Fitting a helical minibinder to a Pseudomonas protein

A surface of mixed chemistry poses a problem for a binder: it must cover hydrocarbon without crowding it or cutting polar groups off from water. The target here is ABC-three component system middle component 5 from Pseudomonas, possibly a single domain of it, and the site combines aliphatic, aromatic and polar residues in helices and loops.

Target sequence: MLIYHPAYDAYHCVFRMLSILSVIPSLEYDKARLLDFYLTFPSAVQKITLPKTLSHGKRTAKKFENIYHDPFDPFLIFKDMRAIQISAIGCLVASGIVDRSSYAEGIISRTNVKLPKSLETRISVFFESRPEIGDFILQDLAILPLRGINGLKHRTGLLEYKYDIS

Starting binder, 66 residues: MSESSKFIERLLEAFEKPTPETFRRALEEARKLGVSKEFKKLVSAVLKKGGNREAAKFYQKLEEEE

Backbone model:
Amino acid sequence: MLIYHPAYDAYHCVFRMLSILSVIPSLEYDKARLLDFYLTFPSAVQKITLPKTLSHGKRTAKKFENIYHDPFDPFLIFKDMRAIQISAIGCLVASGIVDRSSYAEGIISRTNVKLPKSLETRISVFFESRPEIGDFILQDLAILPLRGINGLKHRTGLLEYKYDIS
Amino acid sequence: MSESSKFIERLLEAFEKPTPETFRRALEEARKLGVSKEFKKLVSAVLKKGGNREAAKFYQKLEEEE
């Protein structure tokens, strides 16, 4: 059996990006990378410095602990995912599914290009496999700003937030 | 079905069920759209991290055919 590591699975990376865009039609490139990481490792939400209004996310995230795949070093794994994430998004931009002009400005914006129905069905099944935590990541976390002292960069510690604090 | 939709379908098929034929079909669609470079970057990124070995074998064969 080949060694499987979810952080390096290109099928699921492209798939997760499409899933994010199905809920959030436009978002910052760096925010998409963060949300992709948490969809890959939902238990990592437990390590986010969450505002009190979102503290329930830690309990929900604990249900998704996976001793075989959960990263020992989230910062290192997140850095390692960058090349696949960039290339997956690049395929979506180049194919016209993500708007090229917005991408030049650091924004990932979904176009009106339709996906095959079989893929739309797979996206639905994906969300069913992540009850509660999928909604938390894509609705509650995603609303937090990317930058600033209260932003996702600072709260997660996975990006170099000190250059983005204004 | 748009060329964009067809390319994404073939790309996902190749990484889900990697064979020389599924990757050849994905590369074919990428060429029609002019996105072969981005497709190959994704394959390379996967290979670099010790991803699917069938993808590695197919990518090597694709480079030999070019």

All structures and binding effects described here are computed, and only experiments could confirm them. Each design is compared with the template, the best design up to that point.

1. G51A changes a binder loop glycine that has no steady target contact. The change is predicted to be advantageous and enters the template. Ala51 only grazes target Tyr8, so a stiffer loop may matter as much as the contact.

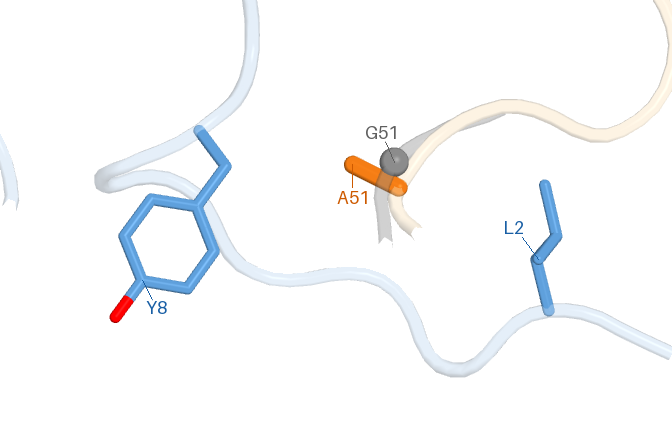
G51A near target Leu2 and Tyr8, with the old side chain gray, the new one orange and target residues blue. Here and below, any dashes link polar atoms that lie close in one sampled model; a bond that most other predictions lack is treated as absent in the text.

2. V35L enlarges a helix 3 residue resting on target Ala94. It is computed to be strongly unfavorable. Leu35 also reaches target Ser95, but binder Leu11, Leu33 and Glu38 each lose a contact, suggesting that the extra bulk displaces its neighbors.

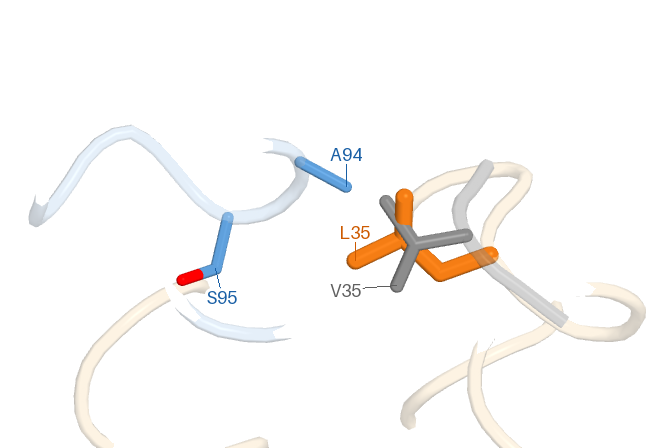
V35L beside target Ala94 and Ser95.

3. V46K replaces a helix 3 contact with target Ile84, while N52W replaces a loop residue that brushes target Leu2. The pair underperforms badly in silico. No reliable binding pose emerges; either charge beside isoleucine or tryptophan's bulk could be responsible.

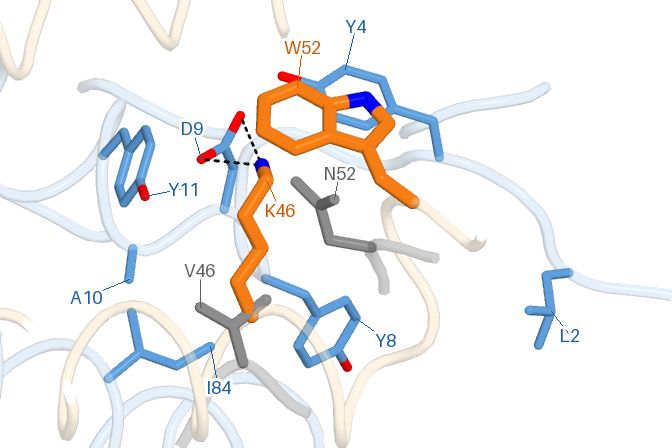
V46K and N52W with target residues including Leu2, Tyr8 and Ile84.

4. I8V shortens a helix 1 residue touching target Ile97, and E38L changes a helix 3 residue lying against target Gly90, Cys91 and Ala94. Together they are predicted to diminish binding sharply. Val8 retains Ile97, but Leu38 misses Ala94, and binder Phe7, Leu11 and Leu33 lose contacts. Packing appears looser, though neither change can be singled out.

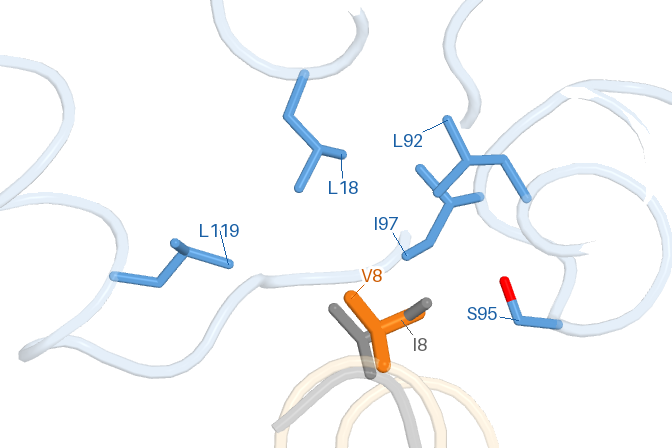
I8V among target Leu18, Leu92, Ser95, Ile97 and Leu119.

5. S5M replaces a helix 1 serine that touches target Pro116 and hydrogen-bonds to the Lys114 backbone. L42M changes a helix 3 leucine set among target Ala10, Ser87, Ala88 and Cys91. This design is predicted to be very damaging. Met42 keeps those partners, but Met5 packs without the hydrogen bond, and binder Leu11 and Glu38 lose contacts, perhaps reflecting a poorer overall fit.

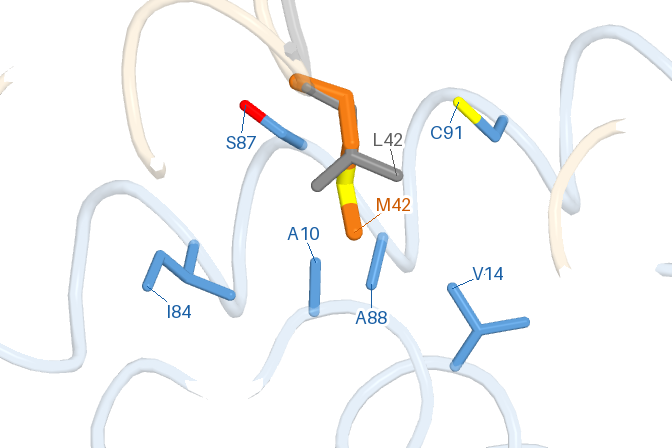
L42M near target Ala10, Ser87, Ala88 and Cys91.

6. E16D shortens a helix 1 glutamate that touches target Tyr11 and forms a salt bridge with Arg122; L42K changes the leucine by target Ala10 and Cys91. The computed result is highly unfavorable, and the binder cannot be placed with confidence. Burying lysine's charge is a plausible cause, but is not tested alone.

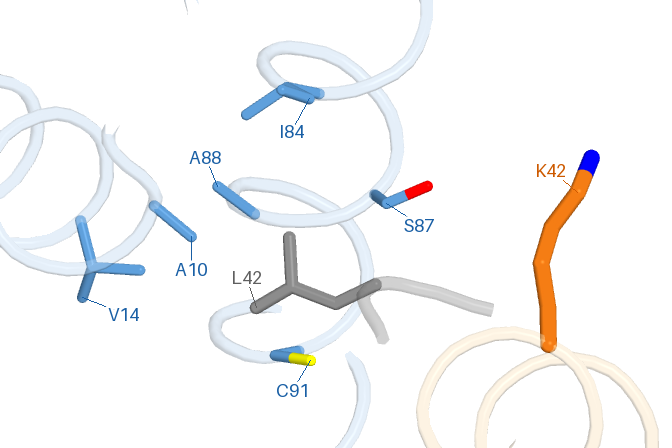
L42K laid onto the template's pose near target Ala10, Ser87 and Cys91.

7. A51D changes the loop alanine that grazes target Tyr8. The design underperforms in silico, so alanine stays. Asp51 packs against Tyr8 and binder Ile8 gains target Leu92, but binder Val46 loses target Ile84. A carboxylate may be costly to shield from water here.

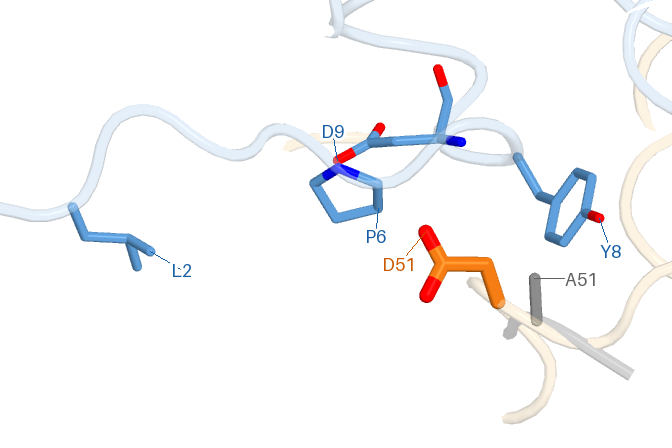
A51D near target Leu2, Pro6, Tyr8 and Asp9.

8. I8K puts a charge where the binder touches target Ile97, and K49Q replaces a helix 3 lysine that contacts target Tyr8 and pairs with Asp80. The combination is predicted to be severely damaging. No dependable pose remains; lysine in nonpolar surroundings is a likely culprit, although the changes are not separated.

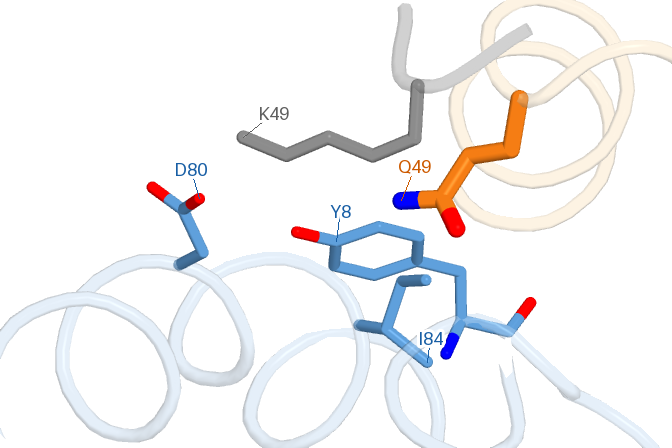
K49Q laid onto the template's pose by target Tyr8, Asp80 and Ile84.

9. L12I reshapes a helix 1 leucine touching target Tyr11, Val14 and Leu119, while E38S shortens the glutamate along target Gly90, Cys91 and Ala94. Predicted binding diminishes. Ile12 loses Tyr11 and Ser38 keeps only Cys91, losses that apparently outweigh a new contact between binder Ile8 and target Leu92.

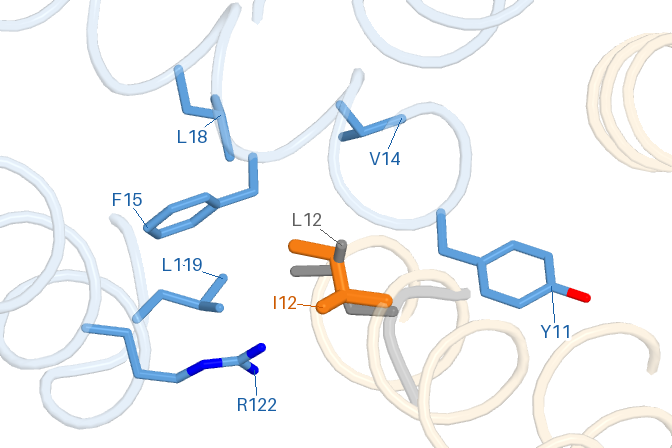
L12I near target Tyr11, Val14 and Leu119.

10. M1S changes the binder's first residue, which skims target Pro116, and L12N changes the leucine against target Tyr11, Val14 and Leu119. The design falls far below the template in silico and has no credible pose. An amide on this hydrophobic patch is the likelier problem, though that remains an inference.

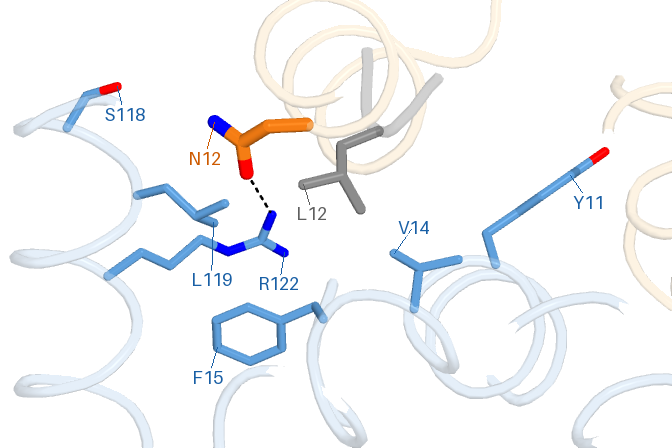
L12N with target residues including Tyr11, Val14 and Leu119.

11. I8F places an aromatic ring where the binder's isoleucine meets target Ile97. This single change is predicted to be very damaging, leaving the pose uncertain. Hydrophobicity alone is evidently insufficient, and the rigid ring probably does not fit.

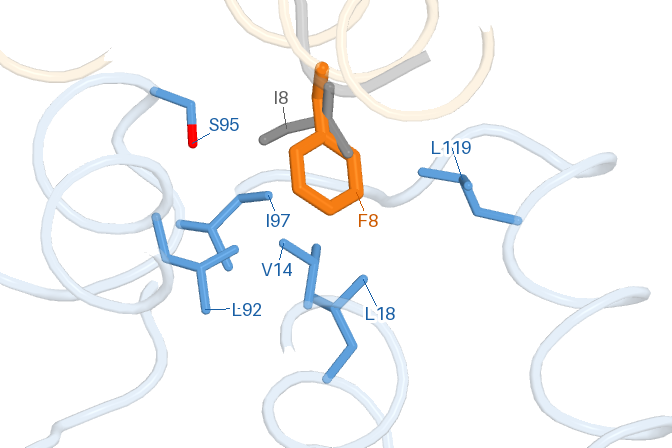
I8F among target Val14, Leu18, Leu92, Ile97 and Leu119.

12. S5E replaces the serine bonded to target Lys114, E16R reverses the charge paired with target Arg122, and A56G changes a helix 4 residue with no steady target contact. The trio is predicted to boost binding and becomes the template. Glu5 packs along target Lys114, Leu115 and Pro116, and binder Ala51 settles against target Tyr8. Arg16 keeps Tyr11 but sits near the like-charged Arg122. Broader packing may offset the lost hydrogen bond and salt bridge, but individual credit is unknown.

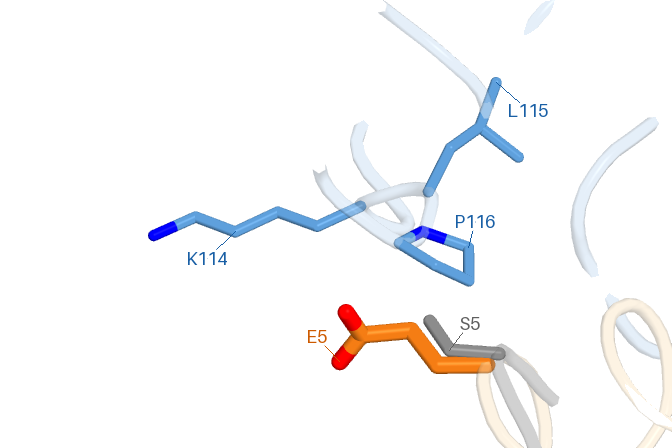
S5E beside target Lys114, Leu115 and Pro116.

13. S4T adds a methyl to a helix 1 serine hydrogen-bonded to the backbone of target Ser95, and K49S removes the lysine touching target Tyr8 and Asp80. This design outperforms the template in silico and replaces it. Thr4 keeps the bond and adds target Ile97 and Val113, while binder Ile8 gains target Leu119. Ser49 retains only Tyr8. Fuller packing along helix 1 could explain the pair's advantage.

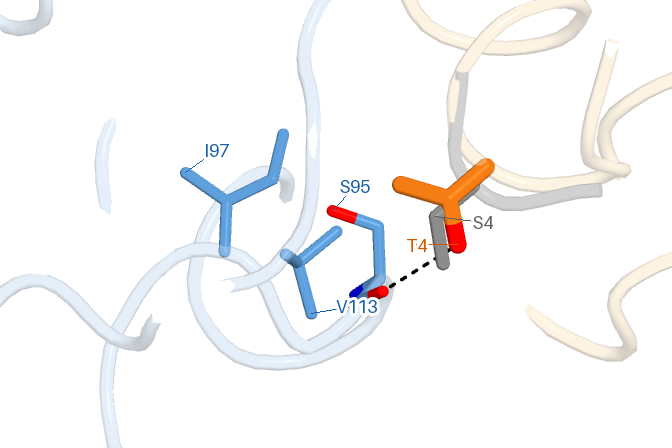
S4T beside target Ser95, Ile97 and Val113.

14. Three changes fall in helix 1: F7L at target Cys91 and Ser95, E9D at a glancing contact with Pro116 and Ser118, and L12M at Tyr11, Val14 and Leu119. They are computed to be strongly unfavorable. Without a trustworthy pose, contacts cannot explain the result.

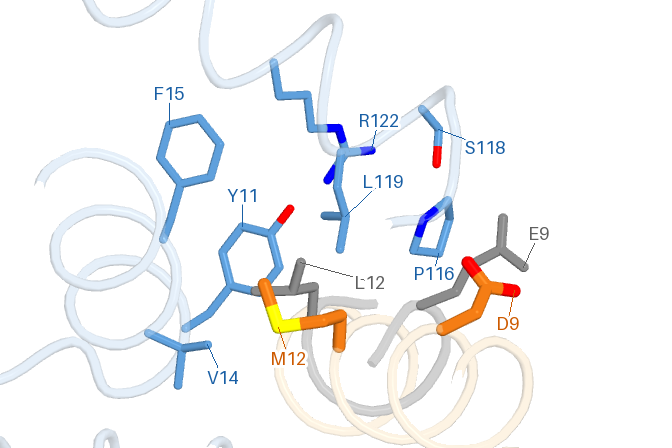
L12M and E9D near target Tyr11, Val14, Pro116, Ser118 and Leu119.

15. F7L now appears alone, removing the ring that lies on target Cys91 and Ser95. Predicted binding drops steeply, again with no reliable pose. This change could suffice to explain the previous result, perhaps because leucine cannot reproduce the broad aromatic face.

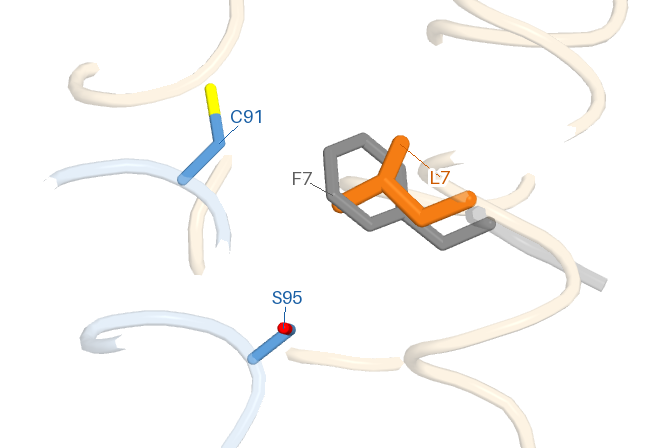
F7L laid onto the template's pose by target Cys91 and Ser95.

16. L12V shortens the leucine touching target Tyr11, Val14 and Leu119. It is computed to be unfavorable. Val12 keeps Leu119 and gains target Phe15, and binder Arg16 now touches Arg122, but position 12 loses Tyr11 and Val14. Isoleucine also missed Tyr11, suggesting that branching close to the backbone limits reach.

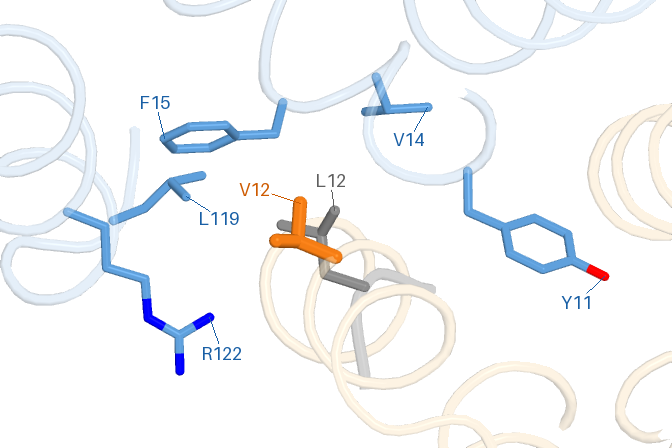
L12V near target Tyr11, Val14, Phe15 and Leu119.

17. I8V trims a residue now touching target Leu18, Ile97, Pro116 and Leu119. F15T removes a helix 1 ring from target Ala10 and Tyr11, and L42M changes the leucine by Ala10 and Cys91. The design underperforms greatly in silico. The pose shifts, Val8 retains only Pro116, and binder Thr4 and Phe7 leave target Ser95. New hydrogen bonds, from Thr15 to target Arg122 and Glu9 to target Ser118, apparently cannot compensate.

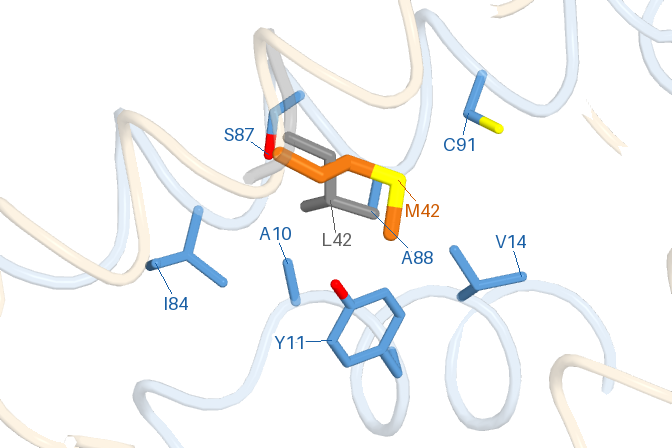
L42M with target residues including Ala10, Val14, Ser87 and Cys91.

18. A45V enlarges a helix 3 residue against target Ala83 and Ile84, while L47A trims one with no steady target contact. The pair is predicted to be advantageous and is kept. Val45 has the same partners, Ala47 has none, and binder Leu11 and Leu42 each lose a contact. Valine may fill the space better, but the contacts do not explain the gain.

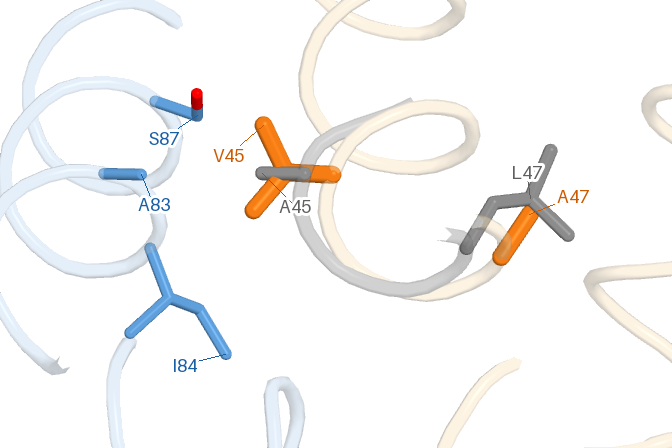
A45V and L47A, shown with target Ala83, Ile84 and Ser87.

This last template is the best design overall. It carries S4T, S5E, E16R, A45V, L47A, K49S, G51A and A56G, and far outperforms the start in silico, with a confidently modelled interface.

Final binder: MSETEKFIERLLEAFRKPTPETFRRALEEARKLGVSKEFKKLVSVVAKSGANREAGKFYQKLEEEE

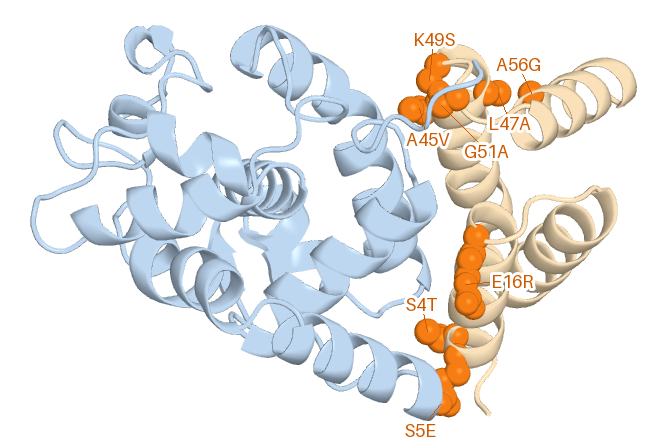
The final complex, with the target pale blue, the binder pale orange and side chains that differ from the start as orange spheres.

The predictions favor closely fitted nonpolar packing from binder helices 1 and 3. Single changes give the clearest guidance: an aromatic ring at position 7 against target Ser95, isoleucine over phenylalanine at 8 by Ile97, leucine at 12 across Tyr11, Val14 and Leu119, compact valine at 35 against Ala94, and alanine at 51 beside Tyr8.

Combined changes more tentatively support binder Thr4 for its hydrogen bond and methyl, Glu5 along the target's Lys114 to Pro116 loop, Phe15 on Tyr11, Glu38's long chain by Cys91, Leu42 by Ala10, and Val45 on Ile84. The starting salt bridges appear dispensable. The predictions argue against extra bulk at binder positions 8 and 35, smaller side chains at 7 and 12, aspartate at 51 and, less certainly, lysine at 8, 42 or 46.